Minibinder variants against a secreted protein from Pseudomonas

The target, a secreted Pseudomonas protein: MKHQTLLISFLCCISLFANATDVPIKEGMSFVSARKALLQSGWKPNKTYSGEYGVENILMRKGFVEVESCSMGVQYCIFNYTKNNTCLGVGTVGEEIKDMRIYSWNFECPDVEQENLEK

The starting binder: QLILRARYGLFEAARLQRRLRRKANEQGAPFEQDPDDPNAYRFTSPDGNVYYLRVTPDGYFDYYVYREQ

The two are predicted to dock like this:
């Protein structure tokens, strides 16, 4: 380990990082295509929505159990995934599944704790 | 009386909106569209606080909490 640092640093810089966080999506990609790529890469839907009402219920009935929340007005939705011990939150813009496109993503886990709404 | 003013990105605002909708549902109050702004939503808590969220086209959310008289 110690004296192999010089040899491994030459080889490790090239390939090892390519497999560490495989998120095969990009901004502007259709949600349908992005979801297919995520599932094929081993990401799993992470169900967090309680099922009260709204577009989230429609999405869940259509099989998108990973939906967390959609904004009203301009519709931005959050879809949650897990792989190993890593969380992935994927944000979309668009009203209908077929029109949804990837807007952004992060590696934050879903917040299930009630925060003070005045903060 | 303004209690809070903040601006959030997509993930923060969508999560906040989920919490506001849940709170409104628990109190039997809808999270309603503002009649004067189609991009704004609010609910009034029974204790008098108004929770107001306005989405902008560039993906930000303006959040206000204030107390009506």
């Amino acid at each position: 380990m110690k004296h192999q640092t010089l040899l491994i640093s030459f080889l490790c810089c090239i390939s090892l990082f390519a497999n560490a966080t495989d998120v095969p999506i990009k901004e502007g990609m259709s949600f349908v295509s992005a979801r297919k790529a995520l599932l094929q890469s081993g990401w799993k839907p992470n169900k967090t929505y309680s099922g009260e009402y709204g577009v989230e219920n429609i999405l869940m009935r259509k099989g998108f159990v990973e939906v967390e929340s959609c904004s009203m007005g301009v519709q931005y939705c959050i879809f949650n995934y897990t792989k190993n011990n890593t969380c992935l939150g994927v944000g979309t813009v668009g009203e209908e599944i077929k029109d949804m496109r990837i807007y952004s993503w992060n590696f934050e886990c879903p917040d299930v704790e009630q925060e003070n709404l005045e903060k | 009386q303004l209690i809070l003013r903040a601006r959030y990105g997509l993930f923060e605002a969508a999560r906040l909106q989920r919490r506001l909708r849940r709170k409104a549902n628990e109190q039997g109050a809808p999270f309603e569209q503002d009649p004067d702004d189609p991009n704004a939503y609010r609910f009034t808590s029974p204790d008098g606080n108004v929770y107001y969220l306005r989405v902008t086209p560039d993906g930000y959310f303006d959040y206000y909490v204030y107390r009506e008289q």

All structures and outcomes were computed predictions, with nothing measured in a lab.

1. The binder mutations p.Leu10Met + p.Phe11Leu reduced predicted binding, so the starting design remained the parent sequence. Both positions lay in the helix, where Leu10 had rested against target Tyr76 and Tyr103, and Phe11 against target Ile78, Gly89, Gly91 and Asn106. The candidate could not be placed reliably on the target. Both replacements were still hydrophobic, which suggested that shape mattered here, although neither could be blamed alone.

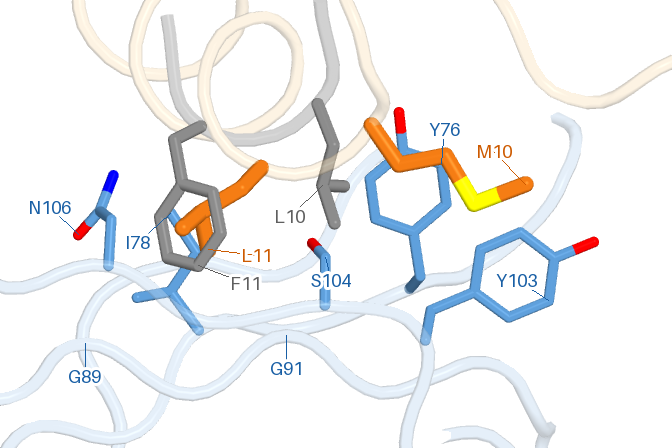
The sites of p.Leu10Met + p.Phe11Leu, with old side chains in gray, new ones in orange and target residues, including Tyr76, Ile78 and Tyr103, in blue. In every panel, a dashed line is a polar contact in that particular model; some don't hold up in repeat predictions, and the text doesn't count them.

2. With p.Leu20Val, predicted binding was essentially unchanged, and the parent sequence was kept. The smaller valine still reached target Leu117 from the helix. Nearby, binder Arg18 exchanged its salt bridge to target Glu68 for one to Glu52, so the chemistry stayed much the same.

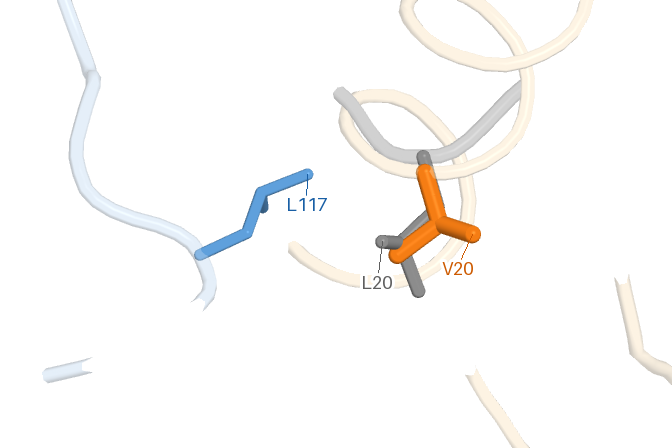
The mutation p.Leu20Val beside target Leu117.

3. The predicted effect of p.Ala14Ser was neutral, and it was not carried forward. Ala14, in the helix, had nestled against target Ser69 and Ile78, with a backbone hydrogen bond to Ser69. Serine kept only the Ile78 contact, and binder Gln17 and Arg18 also lost contacts. Its small size may explain why it was tolerated despite these changes.

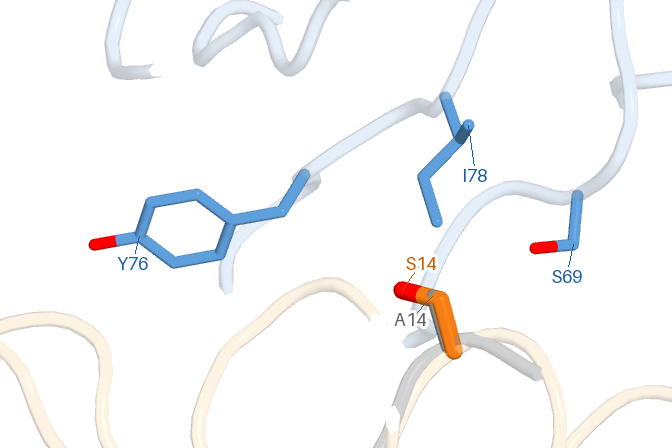
The mutation p.Ala14Ser with target Ser69, Tyr76 and Ile78.

4. The loop mutation p.Phe31Leu left predicted affinity about level and was set aside. Leucine touched target Met72 as phenylalanine had, suggesting that this contact did not need an aromatic ring. The salt bridge from binder Arg19 to target Asp111 disappeared at no evident cost.

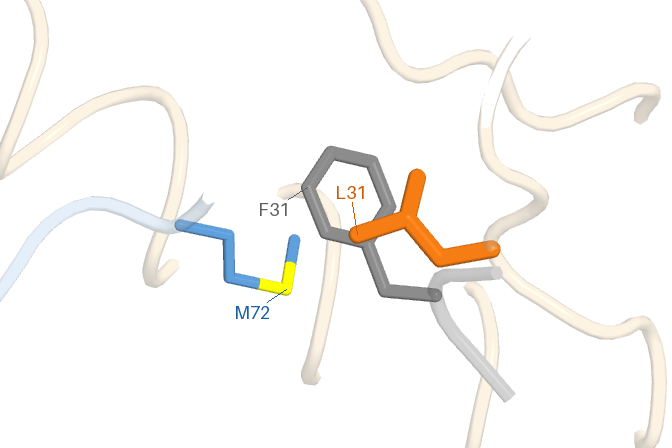
The mutation p.Phe31Leu next to target Met72.

5. The candidate carrying p.Phe11Asp was expected to be a weaker binder and was dropped. No dependable bound structure emerged. The phenyl ring had covered target Ile78 and two glycines, and a short, charged aspartate was probably a poor substitute, since it offers little nonpolar surface and is costly to remove from water.

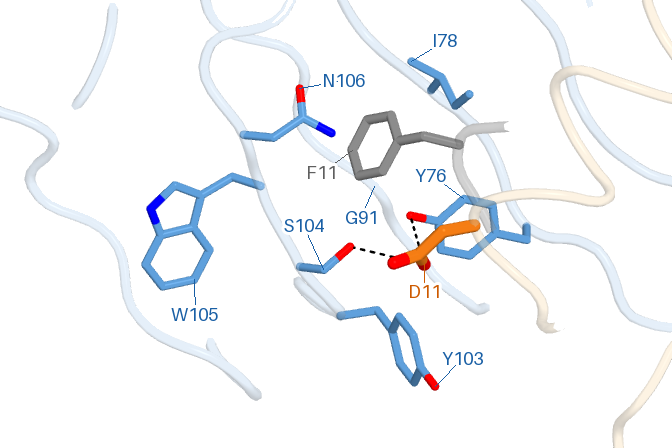
The mutation p.Phe11Asp among target Tyr76, Ile78, Gly91 and Asn106.

6. Introducing p.Val65Tyr in the fourth strand made no appreciable difference to predicted binding, and the parent sequence stood. Valine had only grazed target Leu117, whereas tyrosine leaned on Glu118, and binder Lys23, Tyr51 and Tyr63 added contacts with the same end of the target. Binder Arg18 and Arg19 lost their salt bridges, however, so gains and losses may have cancelled.

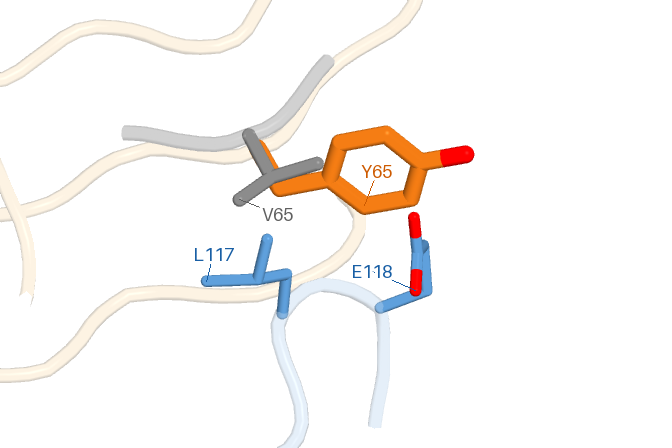
The mutation p.Val65Tyr near target Leu117 and Glu118.

7. The mutation p.Ala14Tyr brought a large predicted loss and was rejected. Alanine had sat close enough to target Ser69 for a backbone hydrogen bond, and with tyrosine the binding arrangement became uncertain. Given that serine was tolerated, the likeliest explanation was size: a bulky ring would keep the helix from settling onto target Ser69 and Ile78.

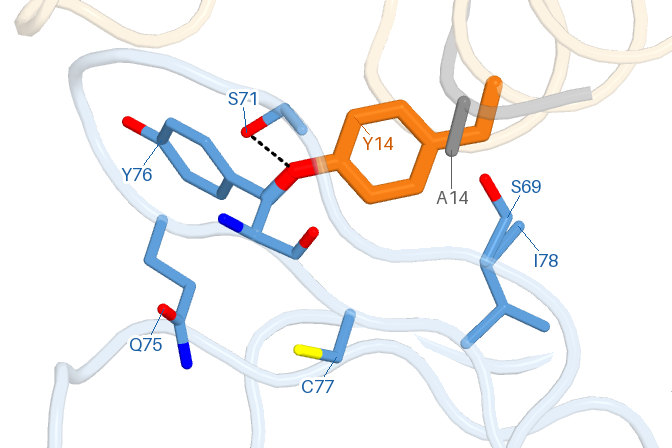
The mutation p.Ala14Tyr with target Ser69, Ser71, Tyr76 and Ile78.

8. After p.Arg19His, predicted affinity held steady, and the parent sequence was retained. From the helix, arginine had formed a salt bridge with target Asp111 and lain against Leu117, while histidine merely brushed Leu117. That charge pair therefore seemed dispensable when the rest of the interface was intact.

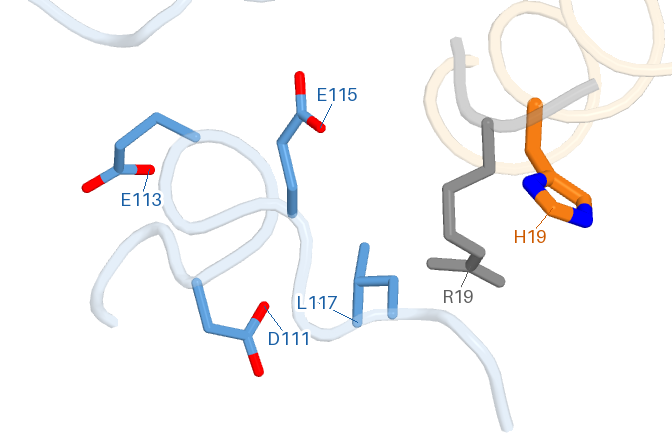
The mutation p.Arg19His near target Asp111, Glu113 and Leu117.

9. For p.Phe11Ile the predicted effect was negative, so phenylalanine stayed. The modelled complex was too uncertain to show new contacts. Isoleucine is strongly hydrophobic, but it is shorter and branches near the backbone. It probably could not reproduce the way a flat ring lay over target Gly89 and Gly91, where the absence of side chains leaves the backbone accessible.

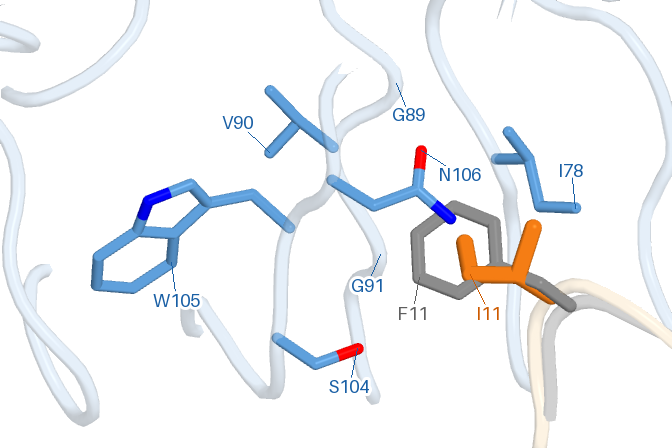
The mutation p.Phe11Ile with target Ile78, Gly89, Gly91 and Asn106.

10. With p.Arg21Pro, predicted affinity fell, and the candidate was discarded. Arg21 had made a salt bridge to target Glu56, hydrogen-bonded to Ser69 and touched Met72. Proline cannot supply those polar interactions and, lacking a backbone NH, tends to disrupt a helix. Without a trustworthy bound structure, these explanations could not be separated.

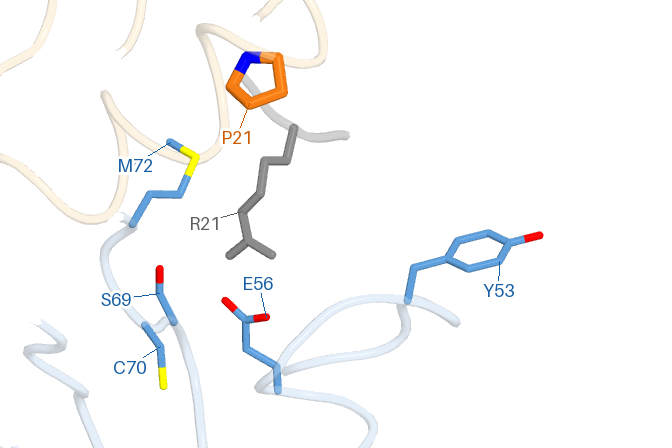
The mutation p.Arg21Pro with target Glu56, Ser69 and Met72.

11. The pair p.Phe11Ile + p.Arg19Ala sharply reduced predicted binding and was not kept. It removed both the ring over target Ile78 and the charge facing Asp111, and the binder found no convincing placement. Because the loss exceeded that of p.Phe11Ile alone, binder Arg19 may have mattered more once the hydrophobic anchor was weakened, or alanine may have been a poorer replacement than histidine.

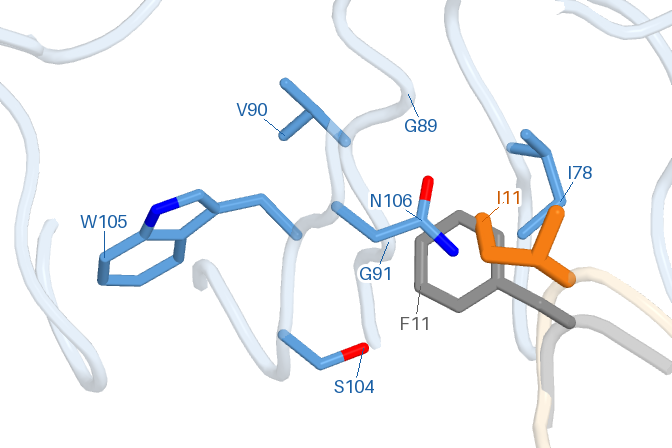
The p.Phe11Ile mutation of this pair, with target Ile78, Gly89, Gly91 and Asn106.

12. The mutation p.Phe11Val gave a predicted loss, leaving the parent sequence in place. Valine's contacts could not be assigned with confidence, but it was presumably too short to span the target surface from Ile78 to Asn106. Together with the isoleucine and aspartate results, this pointed to a need for a broad, flat, nonpolar side chain.

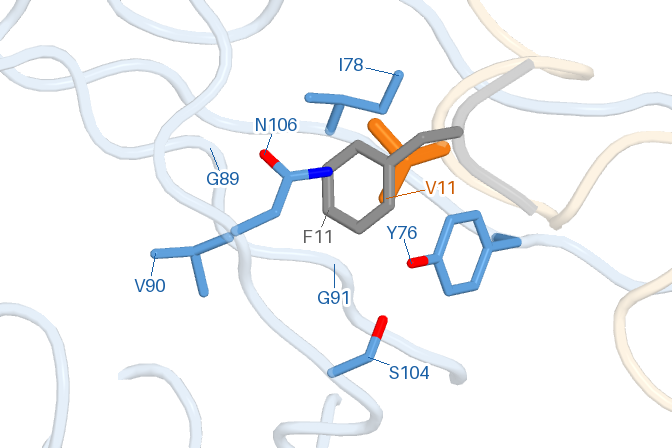
The mutation p.Phe11Val among target Tyr76, Ile78, Gly89 and Asn106.

13. In the first strand, p.Leu4Met left predicted binding about the same and was not adopted. Leucine had touched target Glu118 and Lys119, while methionine made no lasting contact. Chain ends are often mobile, which may be why these contacts with the target's last residues counted for little.

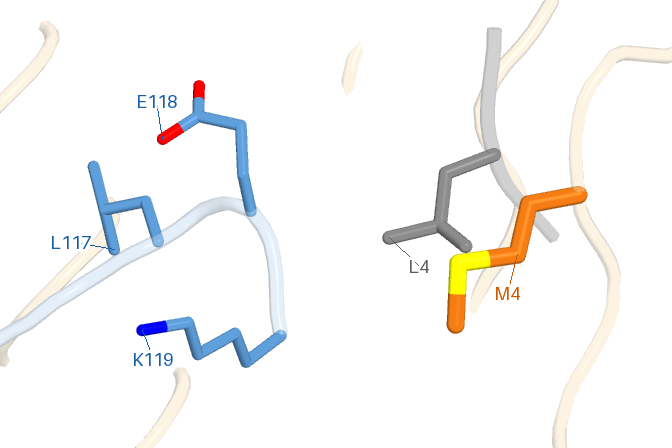
The mutation p.Leu4Met near target Leu117, Glu118 and Lys119.

14. The pair p.Glu26Gln + p.Phe61Tyr improved predicted binding, and this candidate became the parent sequence. Helix position 26 had no persistent target contact before or after. In the fourth strand, Phe61 had skimmed target Ser71, whereas tyrosine, with its added hydroxyl, hydrogen-bonded to the backbone of target Met72. Binder Tyr41 also gained a hydrogen bond to the backbone of target Gly73, while binder Arg18 met target Tyr49 and lost its Glu68 salt bridge. Tyr61 offered the more visible explanation, but neither mutation was tried alone, and removing a negative charge could also have helped.

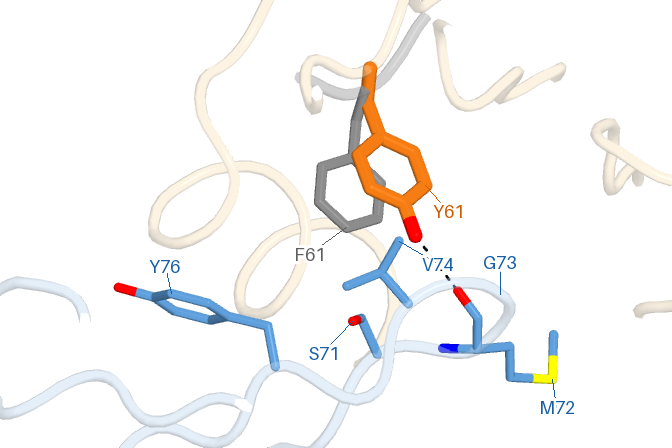
The p.Phe61Tyr mutation with target Ser71, Met72, Gly73 and Val74.

15. With p.Arg22Asn, the candidate was expected to bind more weakly than the new parent sequence, so arginine was kept. This helix residue had made only glancing contact with target Tyr49, and asparagine held no steady contact. The contacts did not explain the loss, though asparagine's low helix propensity or the missing positive charge may have contributed.

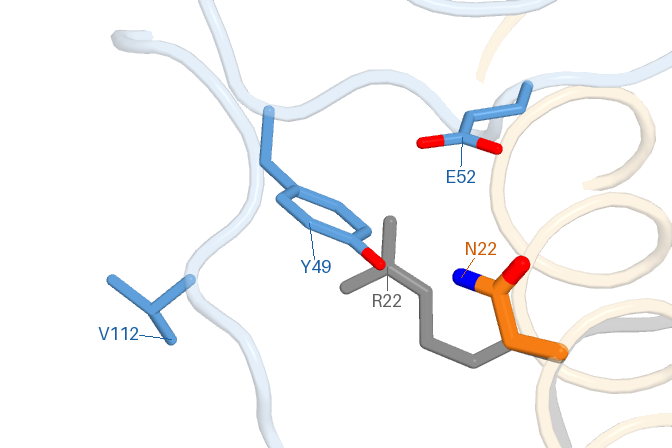
The mutation p.Arg22Asn near target Tyr49, Glu52 and Val112.

16. The third-strand mutation p.Val55His produced a predicted gain and joined the parent sequence. Valine had scarcely reached target Val74, while the longer histidine settled against it, plausibly filling a gap beside that loop. Binder Arg15 gained contact with target Pro110, and binder Gln17 hydrogen-bonded to the backbone of target Cys70. The gain came even though binder Arg21 lost its salt bridge to target Glu56, and binder Arg19 and Lys23 parted from target Leu117.

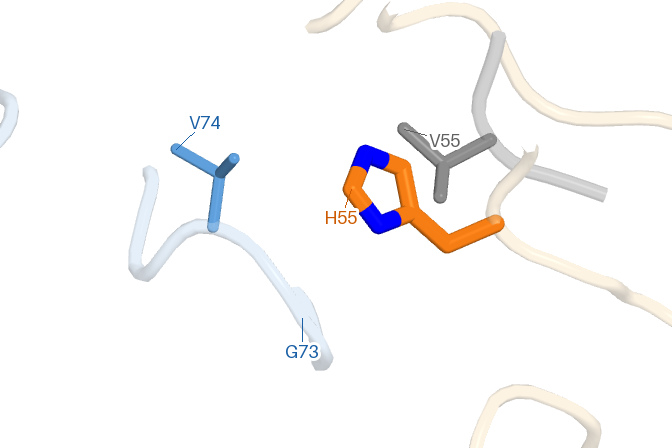
The mutation p.Val55His beside target Gly73 and Val74.

17. With p.Tyr41Leu in the second strand, predicted affinity rose, and the mutation was carried forward. Both side chains lay against target Met72, but the compact leucine may have fitted the methionine more comfortably. Binder Arg22 also came to rest on target Glu113 and formed a salt bridge with it, so part of the benefit may have arisen away from the mutation.

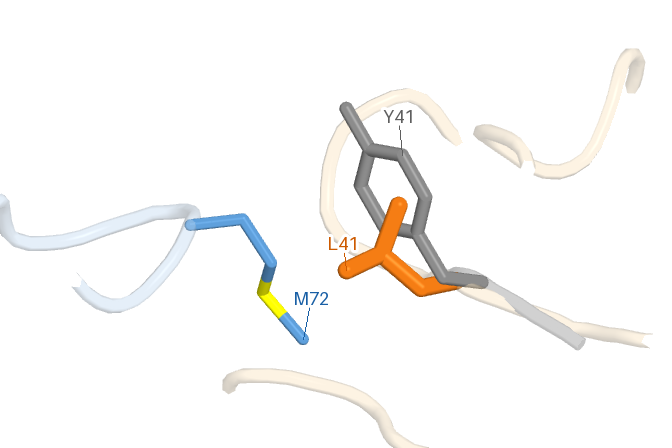
The mutation p.Tyr41Leu next to target Met72.

18. Combining p.Arg19Glu + p.Asn25Tyr in the helix had a strongly negative predicted effect, and neither was retained. Arg19 had paired with target Asp111, Asn25 had no regular partner, and the new complex could not be modelled with confidence. Glutamate would plausibly be repelled by this acidic stretch, a harsher change than simply losing a salt bridge. A contribution from the tyrosine could not be excluded.

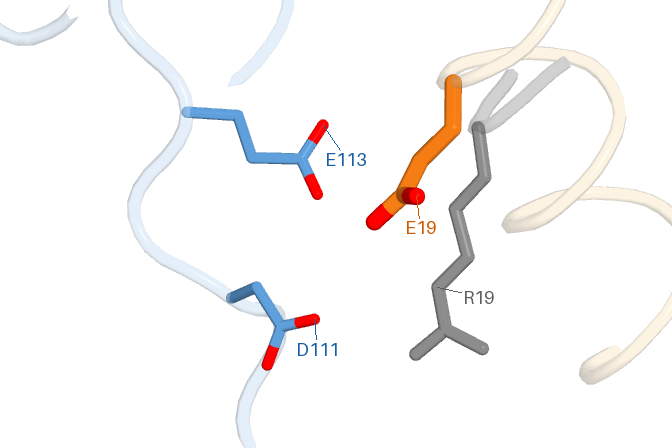
The p.Arg19Glu mutation near target Asp111 and Glu113.

19. The candidate with p.Leu41Phe was expected to be a much weaker binder, so leucine remained. Phenylalanine touched target Gly73 as well as Met72, and the binder shifted. Its Gln17 and Phe31 gained contact with target Met72, and its Arg21 paired with target Glu56 again. However, binder Leu10, Arg15 and Arg22 lost their packing against target Val74, Pro110 and Glu113, respectively. Since tyrosine had also ranked below leucine, an aromatic ring here probably pushed the binder out of its best alignment.

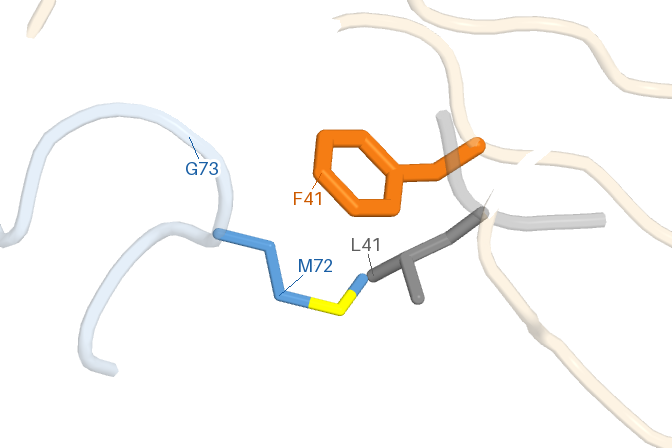
The mutation p.Leu41Phe with target Met72 and Gly73.

The best design overall was candidate 17, which carried p.Glu26Gln + p.Tyr41Leu + p.Val55His + p.Phe61Tyr. Its predicted binding was far better than that of the starting design, and its interface was modelled with confidence.

Its sequence: QLILRARYGLFEAARLQRRLRRKANQQGAPFEQDPDDPNALRFTSPDGNVYYLRHTPDGYYDYYVYREQ

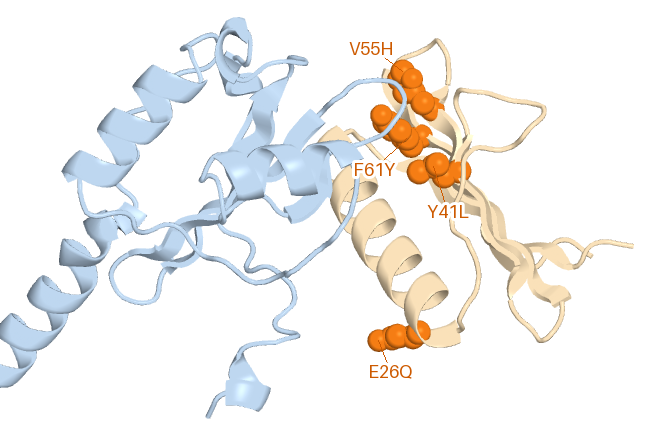
The whole final complex, with the target in pale blue, the binder in pale orange and side chains that differ from the start as orange spheres.

The predictions favored a binder helix with a closely fitted nonpolar face: Leu10 against target Val74, Tyr76 and Tyr103, the flat ring of Phe11 over target Ile78 and Gly89, and a small residue at position 14 beside target Ser69. Positive charges flanked this face, with binder Arg15 pairing with target Glu68 and Glu108, Arg19 with target Asp111, and Arg22 with target Glu113.

The target loop around Met72 was best met by backbone hydrogen bonds and well-sized packing groups. Binder Gln17 and Tyr61 supplied the hydrogen bonds, while Leu41 lay against target Met72 and His55 against target Gly73 and Val74. Binder Arg15 and Gln17 were never varied, so their roles rested on modelled contacts alone.

The predictions argued against aliphatic or acidic replacements for binder Phe11, bulk at position 14, proline at 21, asparagine at 22, aromatic rings at 41 and, less certainly, negative charge at 19. Adding or removing contacts with the target's C-terminal tip appeared to matter little.